The binder covers a surface made of a short helix and the loops around it, on a helix-hairpin-helix DNA-binding motif class 1 domain-containing protein from Streptosporangiales. The site mixes hydrophobic side chains and exposed backbone with charges of both signs. The binder is an antibody Fv. All structures here are model-generated, and the effects on binding are predicted from them rather than measured.

Target sequence: MTIHITGKVRDPGVLALPIGSRVVDAITAAGGIKKGADPGPLNLARRLVDGEQIIVGLPPPPGSHPITAPATTNILSLNSATPDQLEQLPGVGEVLAQRIIEYRDTHGGFQSVEQLREVSGIGERKYAEIKDKVSP

Starting design: VH: EVQLVQSGAEVKKPGSSVKVSCKASGYTFTDYAMSWVRQAPGQGLEWMGEITIISGITYYAQKFQGRVTITADESTSTAYMELSSLRSEDTAVYYCARVDIFILVIDYWGQGTLVTVSS VL: NFMLTQPHSVSESPGKTVTISCTRSSGSIEKYGVQWYQQRPGSAPTTVIYRDDIRHSGVPDRFSGSIDSSSNSASLTISGLKTEDEADYYCQSGKEQPPEYVFGGGTKLTVL

Co-folded model of the target and the binder:
């Protein structure tokens, strides 16, 4: 069977693989992922379809949860975060996450992190806890 | 707690076959590959081949192509390496080694199995 | 086909620093990466460094790895040498299509 593998692999290209090969076998034949790369959401066990393209390291769809481990140190975007992502902030539960989203929706997005103070339920202490973990 | 426990030492005659087992524990067996590496007395490490457990696909070093067969049994979490047409130069310690299948890196080794081939 | 060349032996005193080289004869060492293994006498190898410079779990931070693309070589550096560091050290790299693992000839480290 023949497939096309691209993205964050060492040797991208067109591969000839045995019938019954899985995504992991395409990655192996391409020399594995690049150093320091995140393979993204891949089902390694999925059987390959003849003629398909596999793109390694695609970002998750907008508004979805991260599929990989949640232990990221990245700054959370107030304007694109999901309710579940907002609930990961210290002191932010379901109700407060929804208020942040409501503020975002009614104000055309956040223009600055300081606008969190305008969200009902975010006082000075809570703002101080989250201000360095977020961005517009 | 990753452990790779290999079968015991073997003494074989030239022309026979040997099958070494490697039982894995402490991880999900199907998430990894298993490589086999040997070391002749006083010599360096030599890669023999590898199996990707979930697919059953094997890769063999050219030197061993046709003489080595690598298999796995998911139900017992055990990998096997069989070397046929044994010669005295096949006297070595044989290691199984777990491979991270994303990055193709060995991360844990079995204790080794001495195979002695003598007439 | 390629080879990985290591010095046959190195020695240094406790508390000092040693560097073990590994030169790849063809193909980019940076593209394929390098692993390092430690083998104490009578024991199985253990993984020390993978992907050039990443320490395996439980490896002290006095072990480090590096790559020099201009010389197509890798280095294992051990600082603050201890007597338990006395072992054989193997570098390993791979090649594409078919995938294959190639080991260096090994370096005997003596700590005296």
């Amino acid at each position: 069977m023949t497939i096309h593998i691209t993205g964050k692999v060492r040797d991208p290209g067109v591969l000839a693989l045995p019938i019954g090969s899985r995504v992991v076998d395409a990655i192996t034949a391409a020399g594995g992922i690049k150093k320091g790369a995140d393979p993204g959401p891949l089902n390694l066990a999925r059987r390959l379809v003849d003629g398909e393209q596999i793109i390694v390291g695609l970002p998750p769809p907008p508004g979805s949860h991260p599929i990989t481990a949640p232990a990221t140190t990245n700054i959370l975007s107030l304007n694109s975060a999901t309710p579940d992502q907002l609930e990961q902030l210290p002191g932010v539960g379901e109700v407060l996450a929804q208020r942040i989203i409501e503020y975002r929706d009614t104000h055309g997005g956040f223009q600055s992190v300081e606008q969190l103070r305008e969200v009902s339920g975010i006082g000075e202490r809570k703002y101080a806890e989250i201000k360095d973990k977020v961005s517009p | 707690e990753v452990q790779l426990v290999q079968s015991g030492a073997e003494v074989k005659k030239p022309g026979s076959s040997v099958k070494v087992s490697c039982k894995a524990s402490g991880y999900t067996f199907t998430d990894y590959a298993m490589s086999w590496v040997r070391q002749a007395p006083g010599q360096g490490l030599e890669w023999m081949g590898e199996i990707t457990i979930i697919s059953g696909i094997t890769y063999y070093a050219q030197k061993f192509q046709g003489r080595v067969t690598i298999t796995a049994d998911e139900s017992t979490s055990t990998a096997y390496m069989e070397l046929s047409s044994l010669r005295s130069e096949d006297t070595a310690v044989y290691y199984c080694a777990r491979v991270d299948i994303f990055i193709l890196v060995i991360d844990y080794w079995g204790q080794g199995t001495l195979v002695t081939v003598s007439s | 086909n390629f080879m990985l060349t290591q010095p046959h032996s190195v020695s240094e005193s406790p508390g000092k620093t040693v560097t073990i080289s590994c030169t790849r004869s063809s193909g980019s060492i940076e593209k394929y990466g390098v692993q390092w293994y430690q083998q104490r006498p009578g024991s199985a190898p253990t993984t020390v460094i993978y992907r050039d410079d990443i320490r395996h779990s439980g490896v002290p931070d006095r072990f480090s790895g590096s790559i020099d693309s201009s010389s197509n070589s890798a280095s294992l550096t051990i600082s603050g040498l201890k007597t338990e560091d006395e072992a054989d050290y193997y570098c390993q790299s791979g090649k594409e299509q078919p995938p294959e693992y190639v080991f260096g000839g090994g370096t005997k480290l003596t700590v005296l």

Binder residues carry H: for the heavy chain or L: for the light chain, and target residues have no prefix. Numbering runs sequentially along each chain and follows no antibody scheme.

At the start, CDR-H2 lies against V24, D25 and T28 of the helix. CDR-H3 reaches I33, P39 and L44, and H:F102 pairs its backbone with that of I33. CDR-L2 meets K35, while CDR-L1 and CDR-L3 face R10 and D11. Each step modifies the current lead, which is initially this design.

Step 1. Substitution H:L104R; predicted standing against the current lead: outperforms it. In CDR-H3, the leucine rests against T28, G31 and G32, and the arginine covers the same residues. Its long aliphatic stem can plausibly do the leucine's job while presenting a more water-friendly tip. Neighbouring H:I103 loses its contact with I33, however, and the contacts alone do not explain the gain. H:L104R is carried forward.

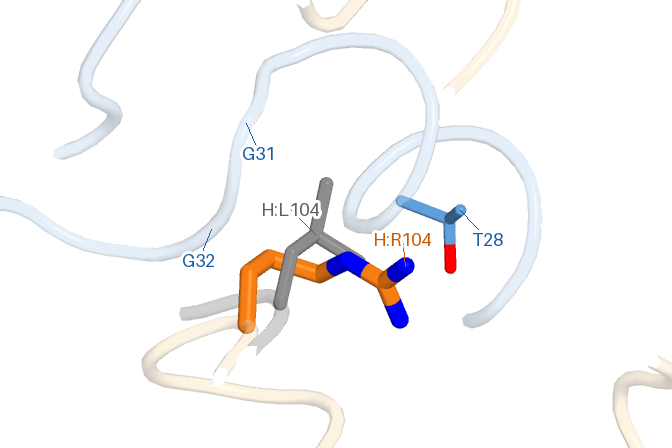
H:L104R beside T28, G31 and G32, with the old side chain in gray, the new one in orange and target residues in blue. The close-ups each come from a single predicted structure, whose polar contacts are dashed; some don't hold up in repeat predictions, and the text doesn't count them.

Step 2. Logged L:Y50S/D53Y/Q97W. Predicted affinity for the target: much worse. In the lead, framework residue L:Y50 has no stable target contact, L:D53 in CDR-L2 forms a salt bridge with K35, and L:Q97 in CDR-L3 only grazes L15 and A29. The variant cannot be placed reliably on the target. Losing the salt bridge is a plausible cost, but the three effects cannot be separated. The set is dropped.

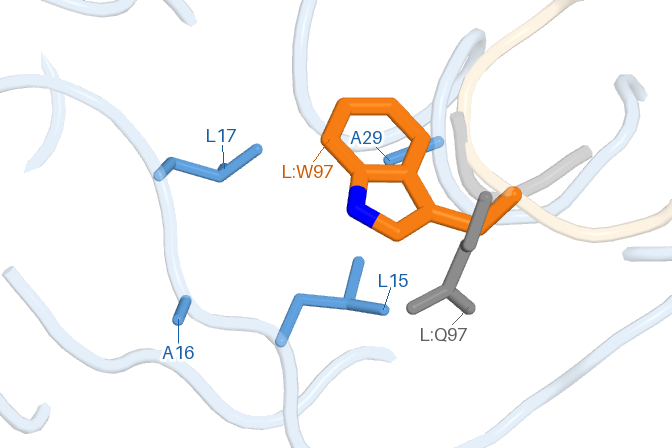
L:Q97W with target residues L15, A16, L17 and A29.

Step 3. L:D53W vs. the current lead: weaker predicted binding. The aspartate's salt bridge to K35 gives way to a glancing contact from the tryptophan, and the binder shifts its position. A bulky neutral ring appears to be a poor exchange for a negative charge beside this lysine. L:D53 stays.

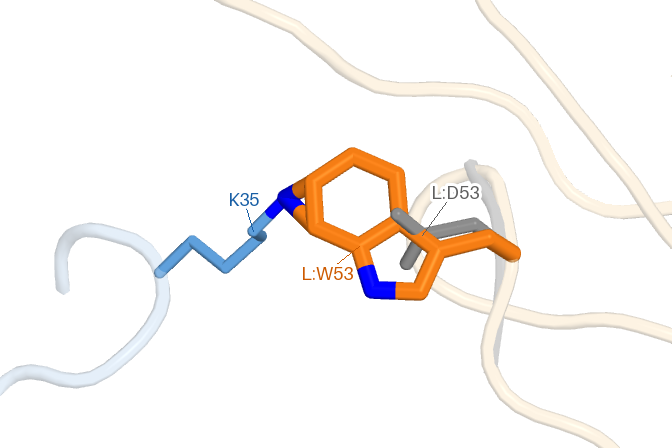
L:D53W next to K35.

Step 4. Substitution set H:S55L/I101T/R104Q; predicted standing against the current lead: far below it. Beforehand, H:S55 in CDR-H2 touches R22 and hydrogen-bonds to D25, H:I101 in CDR-H3 sits against V24, and H:R104 covers T28, G31 and G32. The set removes a hydroxyl near D25, puts a polar group by V24 and shortens the side chain at H:104. No dependable pose emerges, and any of these changes could contribute. None is kept.

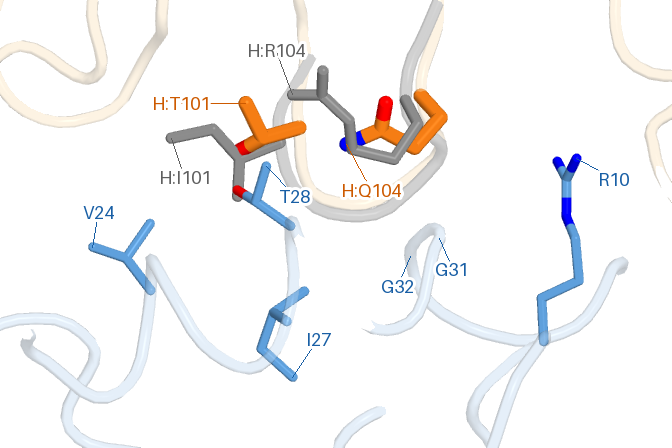
H:R104Q and H:I101T with V24, I27, T28, G31 and G32.

Step 5. Logged L:K31D. Modelled affinity: worsened. This CDR-L1 lysine lies against D11 and forms a salt bridge with it. Aspartate would set one negative charge against another, a likely cause of the decline, although the variant's placement is too uncertain to show it. The lysine is retained.

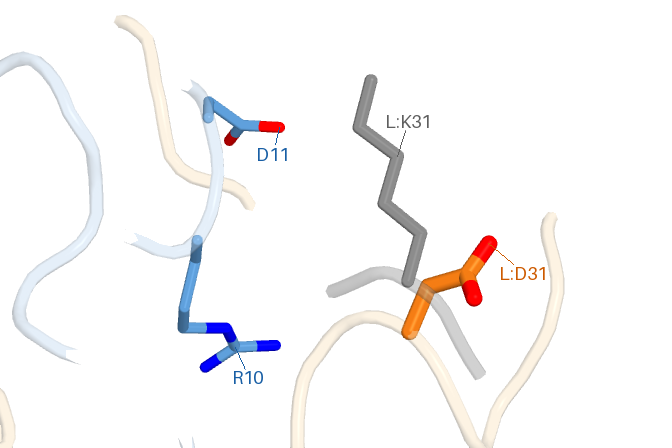
L:K31D near R10 and D11.

Step 6. H:R104N vs. the current lead: far weaker in prediction. Arginine spans T28, G31 and G32, whereas the asparagine variant has no trustworthy pose. Since both leucine and arginine pack here, a short polar amide probably offers too little hydrocarbon to cover this glycine-rich stretch. H:R104 remains.

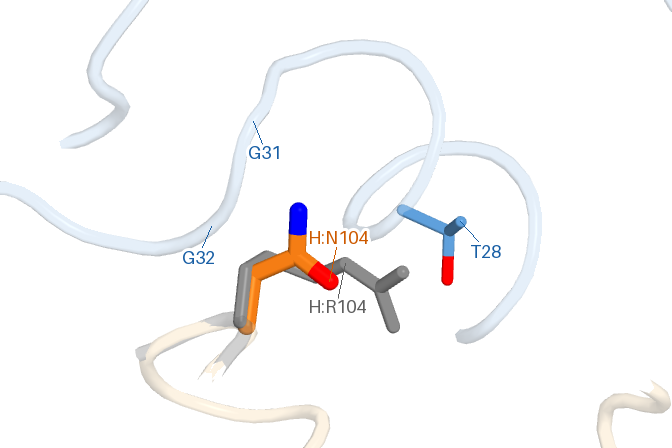
H:R104N alongside T28, G31 and G32.

Step 7. Substitution set H:Y27K/L:K31Y/L:D53Y; computed standing against the current lead: underperforms it by a wide margin. H:Y27 in CDR-H1 makes no lasting contact with the target, but the light-chain substitutions remove the charges that pair L:K31 with D11 and L:D53 with K35. The modelling yields no convincing complex. The result fits steps 3 and 5 without isolating a cause, and the lead is unchanged.

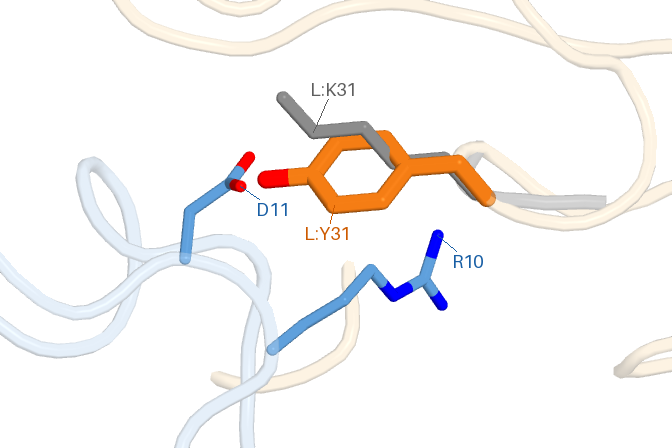
L:K31Y with R10 and D11.

Step 8. Logged L:G33W. Expected affinity: sharply worsened. The CDR-L1 glycine just brushes R10, and with tryptophan in its place the binder finds no clear seat on the target. The large ring may crowd the interface or distort the loop, so a position with little contact does not necessarily have room to spare. The glycine is kept.

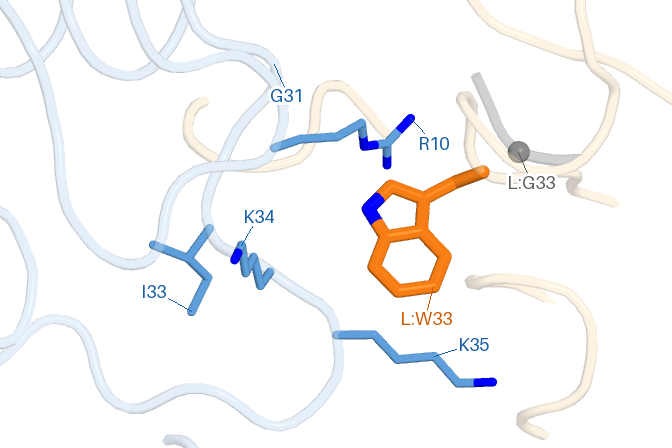
L:G33W among R10, G31, I33, K34 and K35.

Step 9. L:E96P vs. the current lead: stronger predicted binding. The CDR-L3 glutamate touches A30 and G31 but holds its negative charge close to D11. Proline keeps both contacts and also settles against D11. Relief of the repulsion is the likely benefit, and a stiffer loop may help too. This variant becomes the lead.

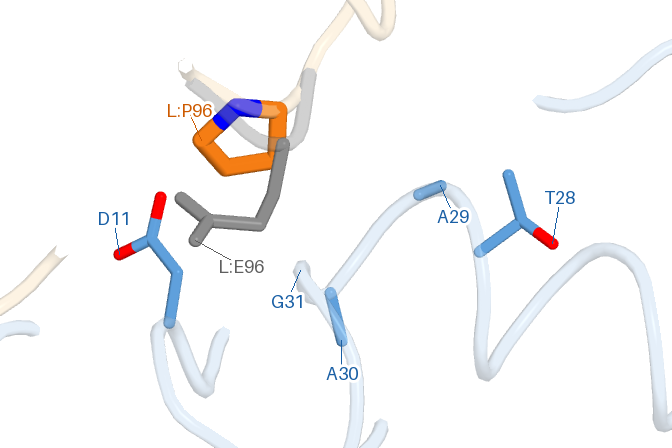
L:E96P with D11, A29, A30 and G31.

Step 10. Substitution L:K95G; predicted standing against the current lead: outperforms it. The lysine, also in CDR-L3, has no consistent partner on the target, while the glycine's backbone hydrogen-bonds to R10. The surroundings adjust as well. L:K31 and L:Y32 now lean on R10, the former giving up its packing against D11 and the latter its backbone hydrogen bond to R10. The positive charge of L:R51 is no longer close to R10, and H:I103 regains I33. Removing a positive side chain and freeing the backbone may let R10 fit more comfortably against the light chain. L:K95G is carried forward.

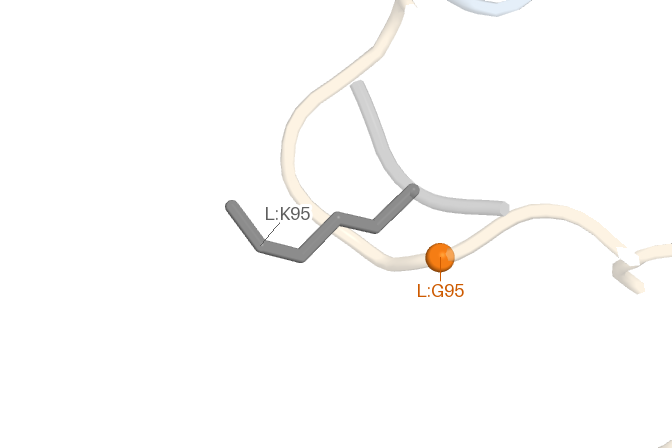
L:K95G, with no target residue near enough to be drawn.

Step 11. Logged H:T52N/I101V/F102L. Predicted affinity: improved. In CDR-H2, H:N52 keeps the threonine's contact with V24 and adds hydrogen bonds to D25 and T28. In CDR-H3, H:V101 still meets V24. H:L102 preserves the backbone hydrogen bond to I33 and the packing against I33 and L44, but no longer reaches P39. Elsewhere, H:Y59 gains a hydrogen bond to D25, H:I57 loses S21 and H:R104 loses G31. The richer hydrogen bonding along the helix may outweigh the lost packing, though no substitution can be credited individually. All three enter the lead.

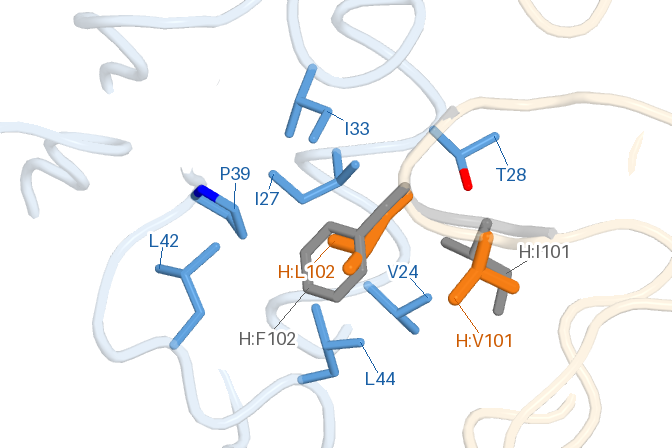
H:F102L and H:I101V with V24, I33, P39 and L44.

Step 12. L:R51K vs. the current lead: about equivalent in prediction. The CDR-L2 arginine hydrogen-bonds to the backbone of I33 and K34, lies against K35 and bonds to K35 through its own backbone. Lysine retains only the K35 interactions, while H:L102 picks up P39. The lost hydrogen bonds seem to cost little, but with no clear gain the lead keeps L:R51.

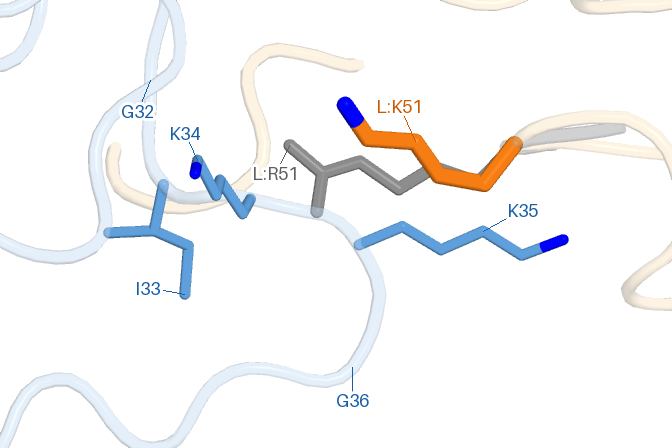
L:R51K beside the target loop from G32 to G36.

Step 13. Substitution L:R51Q; computed standing against the current lead: roughly matches it. Glutamine likewise keeps the packing and backbone hydrogen bond with K35 and loses the bonds to I33 and K34. Taken with step 12, this suggests that neither those bonds nor a positive charge is essential here. The lead does not change.

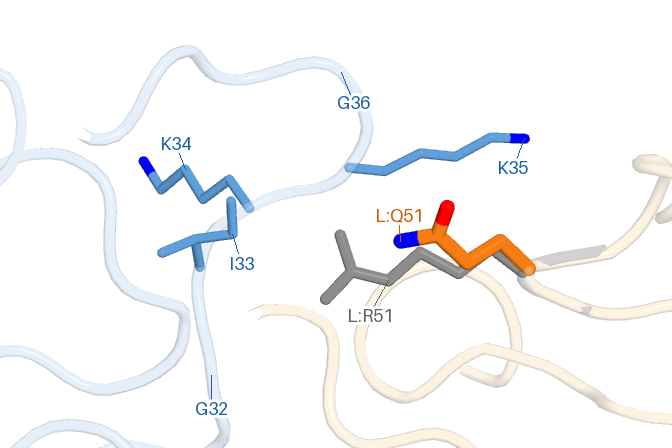
L:R51Q with I33, K34 and K35.

Step 14. Logged H:S55K. Modelled affinity: greatly worsened. Serine touches R22 and hydrogen-bonds to D25. Lysine packs against D25 and forms a salt bridge with it, but the pose moves and H:Y59 loses its own hydrogen bond to D25. The long side chain probably fits poorly, and its charge may be unwelcome near R22. A new salt bridge need not make up for disturbing its surroundings, and H:S55 stays.

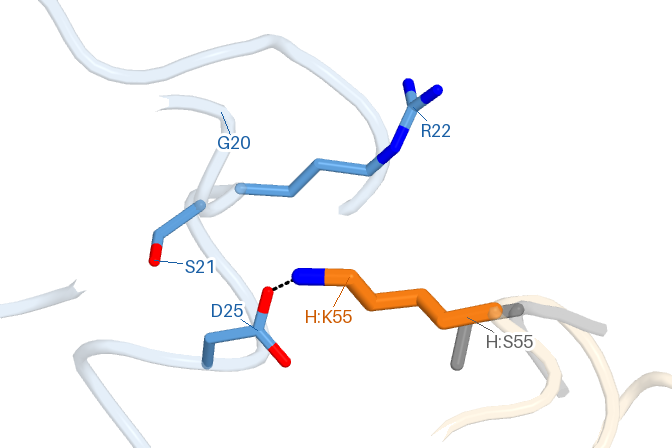
H:S55K with G20, S21, R22 and D25.

The best design overall is the lead from step 11, which carries H:T52N/I101V/F102L/L104R and L:K95G/E96P. It is predicted to bind far better than the starting design, and its interface is modelled with confidence.

Final design: VH: EVQLVQSGAEVKKPGSSVKVSCKASGYTFTDYAMSWVRQAPGQGLEWMGEINIISGITYYAQKFQGRVTITADESTSTAYMELSSLRSEDTAVYYCARVDVLIRVIDYWGQGTLVTVSS VL: NFMLTQPHSVSESPGKTVTISCTRSSGSIEKYGVQWYQQRPGSAPTTVIYRDDIRHSGVPDRFSGSIDSSSNSASLTISGLKTEDEADYYCQSGGPQPPEYVFGGGTKLTVL

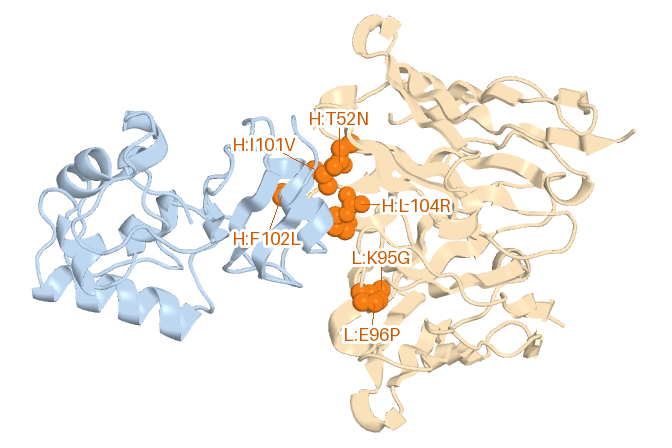
The whole final complex, with the target in pale blue, the binder in pale orange and the side chains that differ from the start as orange spheres.

Along the target's helix, the predictions favor hydrogen-bonding side chains gathered around D25, namely compact H:N52 and H:S55 together with H:Y59. Beside them, CDR-H3 supplies hydrophobic residues at H:101 to H:103 for V24, I33 and L44, plus a backbone hydrogen bond from H:102 to I33. H:104 appears to need enough hydrocarbon to lie across T28 and G32, and arginine is the best of those tried.

On the light chain, the predictions favor complementary charges, with L:K31 facing D11 and both L:D52 and L:D53 facing K35. Near R10 and D11, CDR-L3 does better with uncharged L:G95 and L:P96, while L:P98 and L:P99 rest on the end of the helix. L:51 accepts arginine, lysine or glutamine. The changes to avoid are acidic residues near D11, a bulky neutral ring in place of L:D53, tryptophan at L:33, lysine at H:55 and a short polar side chain at H:104.